# Varying a helical minibinder against LolD

Our target is LolD from Bacillota, the ATP-binding protein of the lipoprotein-releasing system: MIKIDGLFKTYNKGKANQVNALSDFNISVYEGDFVAIMGPSGAGKSTLLHIIGCVEDFDSGDVVIDGKKIDELNDTELSKFRNKTIGTVFQDFALMNDCTVLDNVELPLLFSGVKRKKRMQLCDKALNMVGMSELKRRNVLELSGGQRQRVAIARAIVNSPKIILADEPTGALDSITSKQIMNMLKKINENAVTVIVVTHEREIAEFCKRTIIISDGKTVSNVRA

We start from this 63-residue minibinder: KKKPTELDKADIKKVYDLLEKLVNQLRRMIAEASKVGDNAYVHSITLFIKRAIGNFEALLSEF

In silico complex, binder last:
């Protein structure tokens, strides 16, 4: 599913504030994998997630996602690939707060040009998978943090991506709600979706099939759960 | 020639309206993250804005 070989990414190259975010970084993620990425603050976790998410460039190396070499795609091809292949979940949801649940979930399908009838069918399916069908017309501002994250997960899965990237998906949630969210990601993974979770919490990483530890922009260990 | 998108004009207006609301919300998140000096998170939100705009531009190329 994802193969990265010799990946380098440096911010502010040649300047006093230069950061070598990734240095000869290597990873293999298999189709249907469930991977936790852990490491100390500043180890390169977010940079890795952004490069896998096709939203950040890199200096050198090979990045292959779903059989496509990412640096060979032009901007339009990359945007279409990203929108179809990759769903993303953020710590603080990144929802349109002055919109309904349905508005938020439907947006990736609108970007893919999906007709209204099929859009509504796919949105209903995604909302059902996260237990939010009865609240689809509710304004997001009326929701709890756990409900907002369920909406964000529905948005992430609605276009049937092959990969879900979750950046600290439980970081704004209490422990009981965090377990519910991780069980939901686990169920999504059990339906053959590849899931990658960036977390600093060992309890969250234990939901995953394996853990990859990153330090100073390099893979330090690859631990099966 | 590319095949036209299956969206009508009302759907395109909806995409524009929703994108504007998303970008406005993300800019508010940037302002809050900047106040506490969370520059890594500012960068992450900035990339999400670029993703959303890029997705809209890709859609328009088929319109």
């Amino acid at each position: 599913m994802i193969k990265i070989d010799g990946l380098f990414k440096t911010y502010n190259k040649g300047k006093a504030n230069q950061v070598n975010a990734l240095s000869d970084f290597n990873i293999s993620v298999y189709e249907g994998d469930f991977v936790a990425i852990m490491g100390p603050s500043g180890a390169g976790k977010s940079t890795l997630l952004h490069i896998i998410g096709c939203v950040e460039d890199f200096d050198s190396g090979d990045v292959v996602i779903d059989g496509k070499k990412i640096d060979e795609l032009n901007d339009t091809e990359l945007s279409k690939f990203r929108n179809k292949t990759i769903g993303t979940v953020f710590q603080d949801f990144a929802l349109m707060n002055d919109c309904t649940v349905l508005d938020n979930v439907e947006l990736p399908l609108l970007f893919s040009g999906v007709k209204r009838k099929k859009r509504m069918q796919l949105c209903d399916k995604a909302l059902n998978m996260v237990g939010m069908s009865e609240l689809k017309r509710r304004n997001v501002l009326e929701l709890s943090g756990g409900q907002r994250q369920r909406v964000a997960i529905a948005r992430a899965i609605v276009n049937s991506p092959k990969i879900i990237l979750a950046d600290e998906p439980t970081g704004a949630l209490d422990s009981i709600t965090s377990k519910q969210i991780m069980n939901m990601l686990k169920k999504i993974n059990e339906n053959a979706v590849t899931v990658i979770v960036v977390t600093h919490e060992r309890e969250i990483a234990e939901f995953c099939k394996r853990t990859i530890i990153i330090s100073d922009g390099k893979t330090v260990s690859n631990v099966r759960a | 020639k590319k095949k036209p998108t299956e969206l009508d004009k009302a759907d395109i207006k909806k995409v524009y309206d929703l994108l504007e609301k998303l970008v406005n919300q993300l800019r508010r998140m940037i302002a809050e993250a900047s106040k506490v000096g969370d520059n890594a998170y500012v960068h992450s939100i900035t990339l999400f804005i670029k993703r959303a705009i890029g997705n809209f531009e890709a859609l328009l190329s088929e319109f």

All the structures and outcomes here are computed rather than measured, and real binding may differ.

Let's look at the site. The binder's first helix lies along a hydrophobic patch formed by target M96, L107, L110 and F111, with target D103, E106, R116 and R119 supplying charges around it. The second helix meets more mixed chemistry on the target: nonpolar V55 and F90, acidic E56 and D92, and basic K80 and R82. Every mutation is in the binder, and we compare each mutant with the best so far, our working design.

## 1. L19M

We begin with L19M, which is predicted to be tolerated. The leucine has no steady partner, whereas methionine reaches target F111. But binder V15 loses its own contact with F111, so this looks like a trade. We keep the starting design.

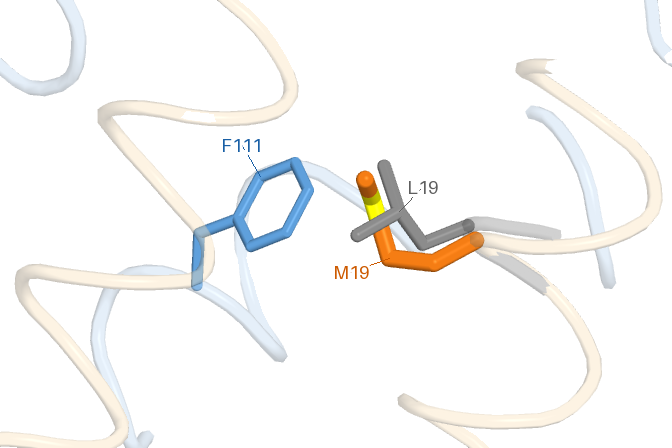
L19M beside target F111, with the old side chain in gray, the new one in orange and the target in blue. Only one of the repeated predictions is pictured each time, with dashes for its possible hydrogen bonds; the text counts only contacts that most of the models share.

## 2. L7A, Q25L and N55W

Together, L7A, Q25L and N55W underperform severely in silico. In the working design, L7 rests on target L110 and G113, Q25 on target N97, and N55 on target F111 while hydrogen-bonding to target R82. The mutant cannot be placed reliably on LolD, so we have no new contacts to read and cannot blame any one mutation. We drop all three.

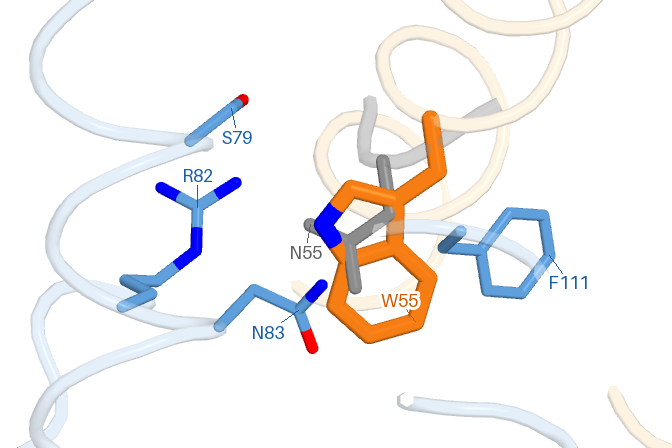
N55W with target S79, R82, N83 and F111.

## 3. F56I

F56I is predicted to be damaging. Phenylalanine and isoleucine both merely graze target F111, so the contacts don't explain the result. We keep F56.

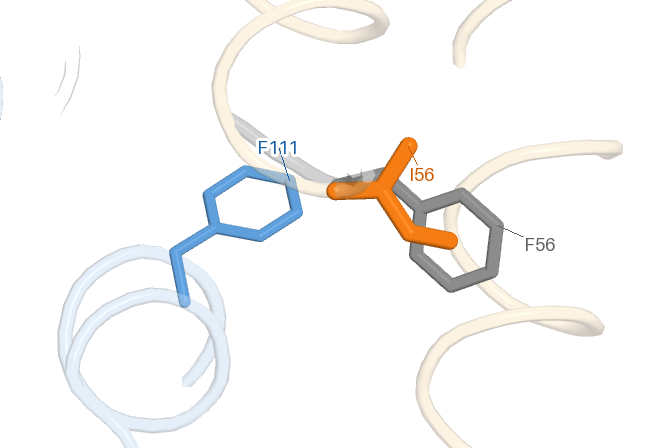
F56I beside target F111.

## 4. L7P, L19F and A58G

The mutant carrying L7P, L19F and A58G underperforms in silico. Proline gives up the leucine's contacts with target L110 and G113, glycine loses a light touch on target T76, S79 and K80, and the new phenylalanine only brushes target F111. Proline and glycine also tend to destabilize helices, which may add to the cost, though we cannot separate the effects. None is kept.

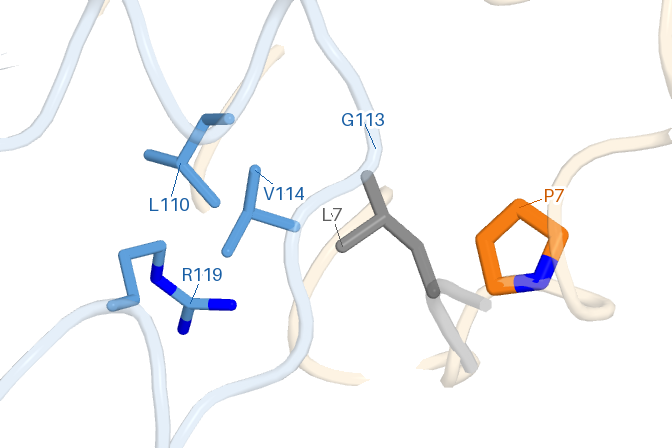
L7P with target L110, G113, V114 and R119.

## 5. L22V

Next is L22V, and it is predicted to be damaging. Both residues touch target M96, but with valine, binder K14, V15 and L18 lose contact with target L110, F111 and L107, respectively. The shorter, branched side chain may change how the helix sits, and new hydrogen bonds to the target backbone apparently don't compensate. L22 stays.

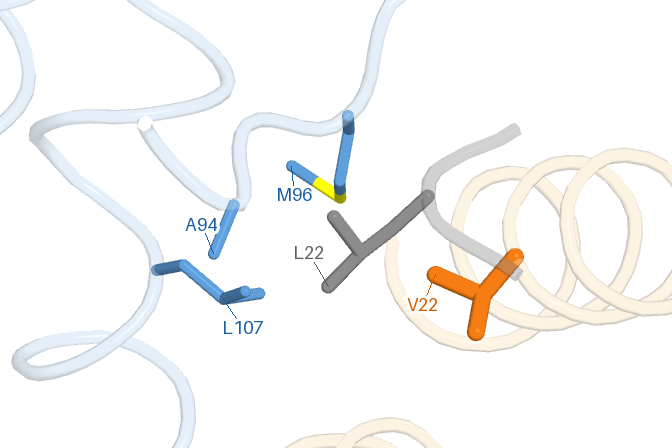
L22V among target A94, M96 and L107.

## 6. F48R

F48R outperforms the working design in silico by a wide margin. Phenylalanine lies against target F90 and A94. Arginine keeps the F90 contact and adds a salt bridge to target D92, so its long stem and charged tip plausibly suit a spot where a ring and an acid sit together. Elsewhere, binder Q25 gains hydrogen bonds to the backbone of target L95 and N97, while binder K21, M29 and S44 lose contacts. We carry F48R forward.

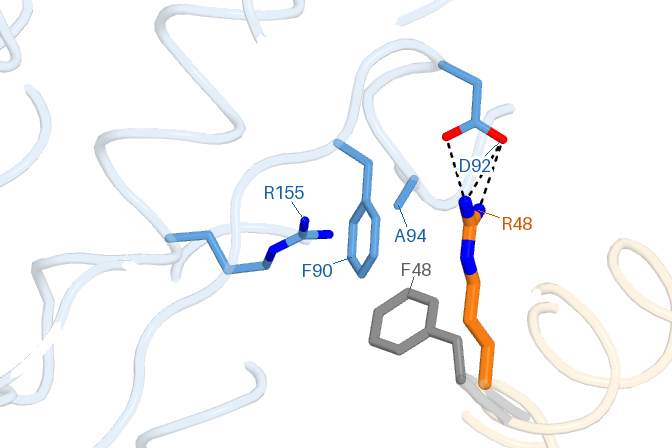
F48R with target F90, D92, A94 and R155.

## 7. R51D

Reversing a charge with R51D makes little difference in silico. Both residues lie against target V55 and R82, and aspartate adds a salt bridge to R82. You might expect that to help, but the cost of stripping water from the charges may cancel the benefit. The working design is unchanged.

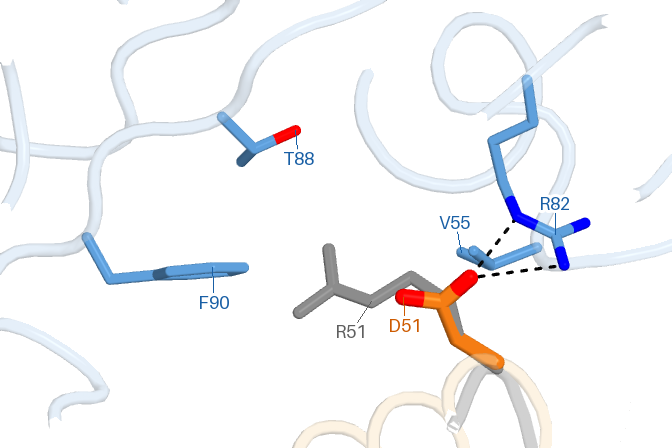
R51D with target V55, R82, T88 and F90.

## 8. K14R

K14R is predicted to be tolerated. Arginine preserves the lysine's salt bridges to target D103 and E106, though it loses the contact with target L110. Either positive residue seems to serve this acidic pair, and we stay with lysine.

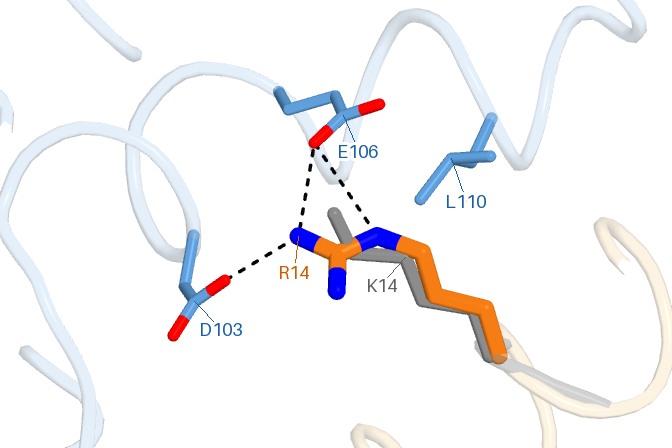
K14R with target D103, E106 and L110.

## 9. R51G

With R51G, the mutant comes out level with the working design in silico. The side-chain contacts with target V55 and R82 disappear, and the binder backbone hydrogen-bonds to R82 instead. That suggests the binder's arginine is dispensable here, but without a gain, glycine isn't adopted.

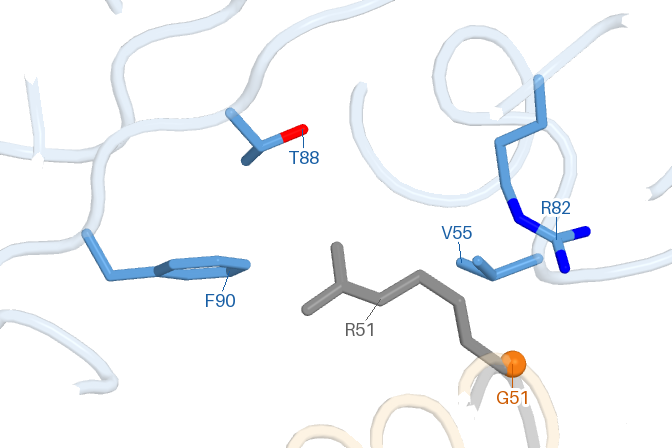
R51G with target V55, R82, T88 and F90.

## 10. M29E, H43K and R51A

The combination of M29E, H43K and R51A is predicted to be tolerated. Lysine replaces the histidine's hydrogen bond to target E56 with a salt bridge and also hydrogen-bonds to target Y11. Alanine trades the arginine's packing for a backbone hydrogen bond to target R82. Glutamate, however, puts a negative charge near target D92, which methionine only skimmed. Gains and losses may cancel, and the working design stands.

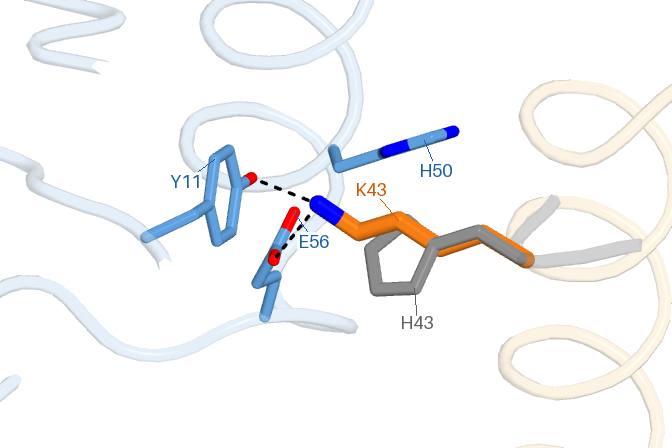
H43K with target Y11, H50 and E56.

## 11. V15T, I45L and R51A

Together, V15T, I45L and R51A are predicted to be advantageous. Threonine keeps the valine's contacts with target L110 and F111, and leucine, like isoleucine, hardly reaches target D92. Position 51 again exchanges packing for a backbone hydrogen bond to target R82.

Along the first helix, binder D8 gains a salt bridge to target K115, while binder K14 loses its bridge to target D103. The contacts offer no clear reason for the improvement, and no single mutation can take the credit. All three enter the working design.

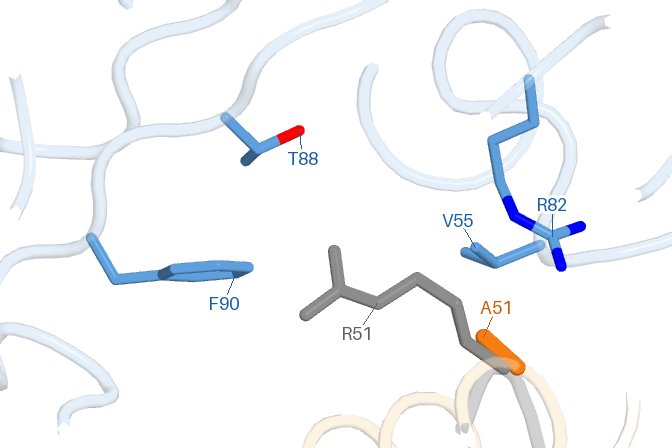
R51A with target V55, R82, T88 and F90.

## 12. L59W

L59W performs about as well as the working design in silico. Leucine only brushes target L110, F111 and G113, whereas tryptophan settles against the latter two. Binder F56, A58 and E62 also gain contacts, but binder T15 loses target L110. The extra packing brings no predicted benefit, so L59 stays.

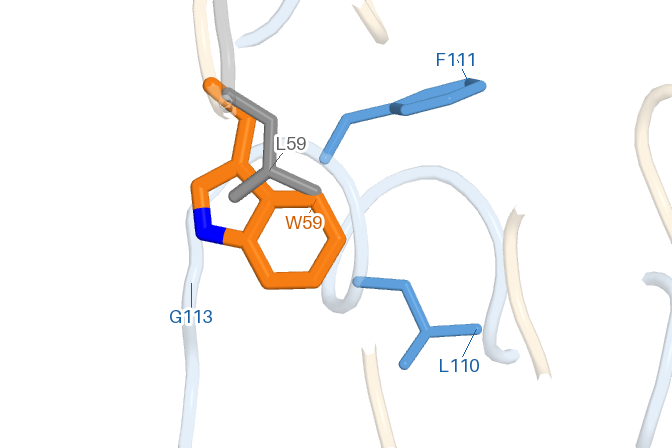
L59W with target L110, F111 and G113.

## 13. T15F, K21I and A51D

Now take T15F, K21I and A51D, a set predicted to be severely damaging. Phenylalanine touches target L110 and F111, as threonine does. Isoleucine firms up a slight contact with target C99, and aspartate forms a salt bridge to target R82 in place of the backbone hydrogen bond.

Meanwhile, binder K14 loses target L110, and binder D8 switches from target K115 to R116. Since aspartate at 51 is tolerated in mutant 7, we might suspect that the bulky ring shifts the first helix, but that mutation isn't tested alone. We discard the set.

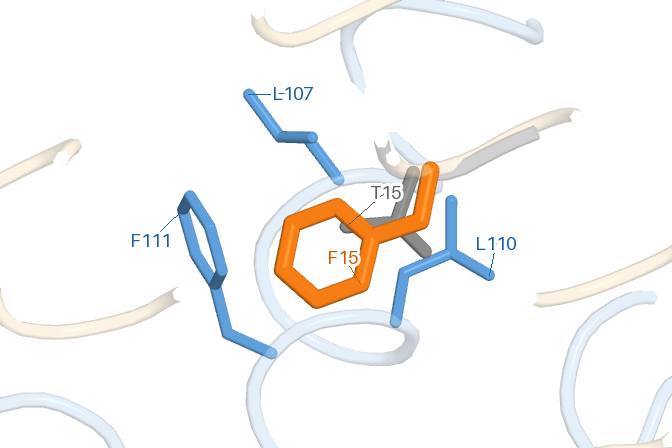
T15F with target L107, L110 and F111.

## 14. N55D

N55D is predicted to be neutral. The asparagine's hydrogen bond to target R82 becomes a salt bridge, and the contact with target F111 remains. These similarly sized polar residues appear to do the same job, and we keep N55.

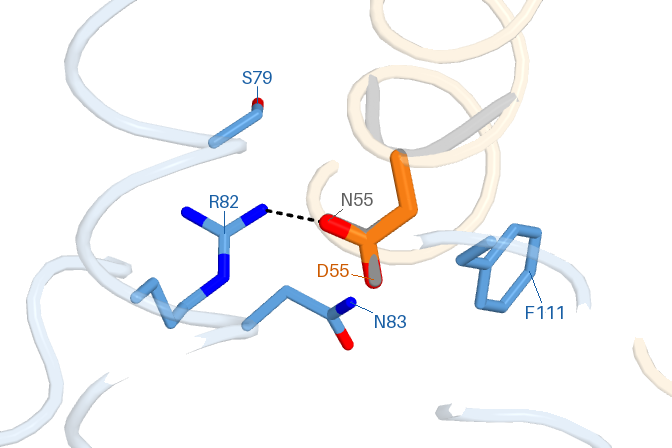
N55D with target S79, R82, N83 and F111.

## 15. Q25L, G54V and L59W

Combining Q25L, G54V and L59W gives a mutant that underperforms in silico. Leucine rests against target A94 and L95 but cannot make the glutamine's hydrogen bonds to the backbone of target L95 and N97. Valine grazes target D75, S79 and R82, where glycine grazed only S79, and binder A51 loses its hydrogen bond to R82. Tryptophan again meets target F111 and G113. Because L59W is tolerated alone, suspicion falls on the other two mutations. We keep none.

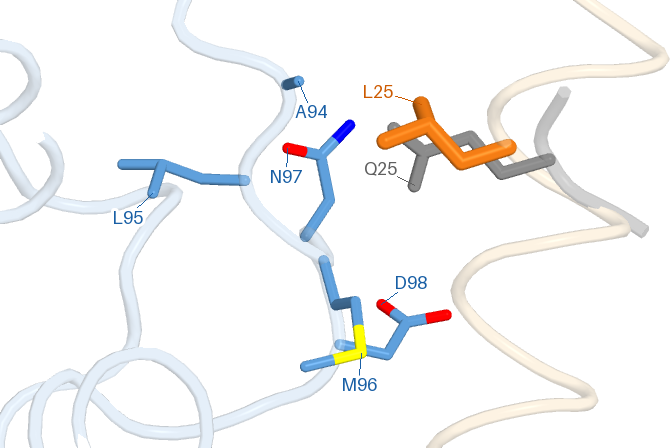
Q25L with target A94, L95, M96, N97 and D98.

## 16. L22W

L22W is predicted to be tolerated. Tryptophan retains the leucine's contact with target M96 and spreads onto target A94 and L95. Set beside L22V, this suggests the position accepts extra bulk more readily than a shorter side chain branched near the backbone. We keep leucine.

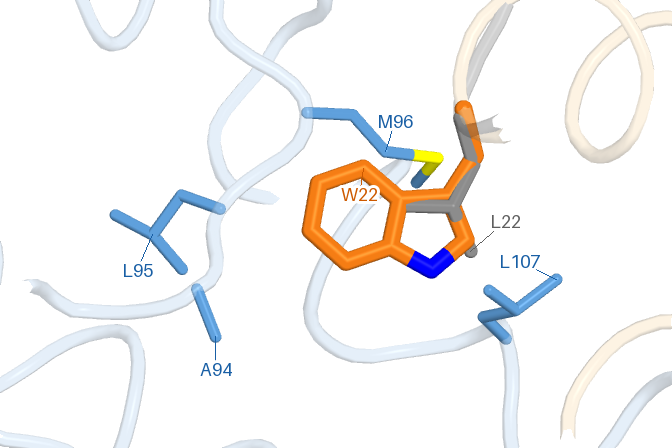
L22W with target A94, L95, M96 and L107.

## What LolD wants from a binder

The best design overall is mutant 11, which carries V15T, I45L, F48R and R51A. It far outperforms the start in silico, and its interface is predicted with confidence.

Here is its sequence: KKKPTELDKADIKKTYDLLEKLVNQLRRMIAEASKVGDNAYVHSLTLRIKAAIGNFEALLSEF

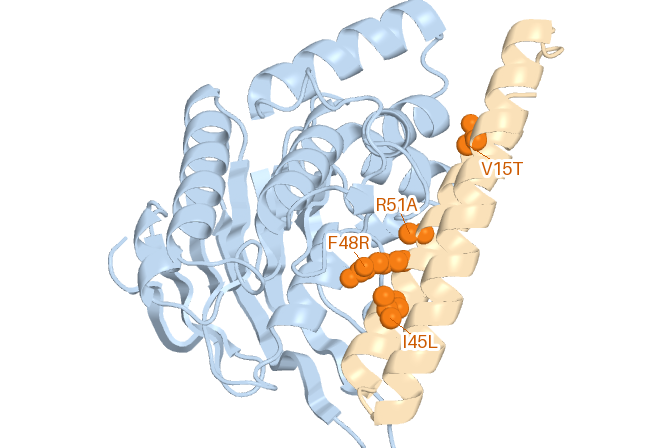
The whole final complex, with the target in pale blue, the binder in pale orange and side chains that differ from the start as orange spheres.

On the second helix, the predictions most clearly favor arginine at 48, where it can lie against target F90 and pair with target D92. Around it, binder Y41 and H43 hydrogen-bond to target D92 and E56, respectively, and binder L47 covers target H50 and V55. Position 55 suits a compact polar partner for target R82, either asparagine or aspartate, while position 51 needs no long side chain.

On the first helix, they favor covering the hydrophobic patch with binder L18, a small residue at 15, and leucine or tryptophan at 22. Polar contacts flank that patch: binder Q25 bonds to the target backbone, a positive residue at 14 pairs with target E106, and binder D8 and D11 pair with target K115 and R119.

The predictions argue against valine at 22 and isoleucine at 56. Less certainly, because these mutations come in groups, they discourage bulky aromatics at 15 or 55, leucine at 25, alanine or proline at 7, valine at 54 and glycine at 58. Nor do they reward every added salt bridge or larger side chain, so judge each new contact alongside those it displaces.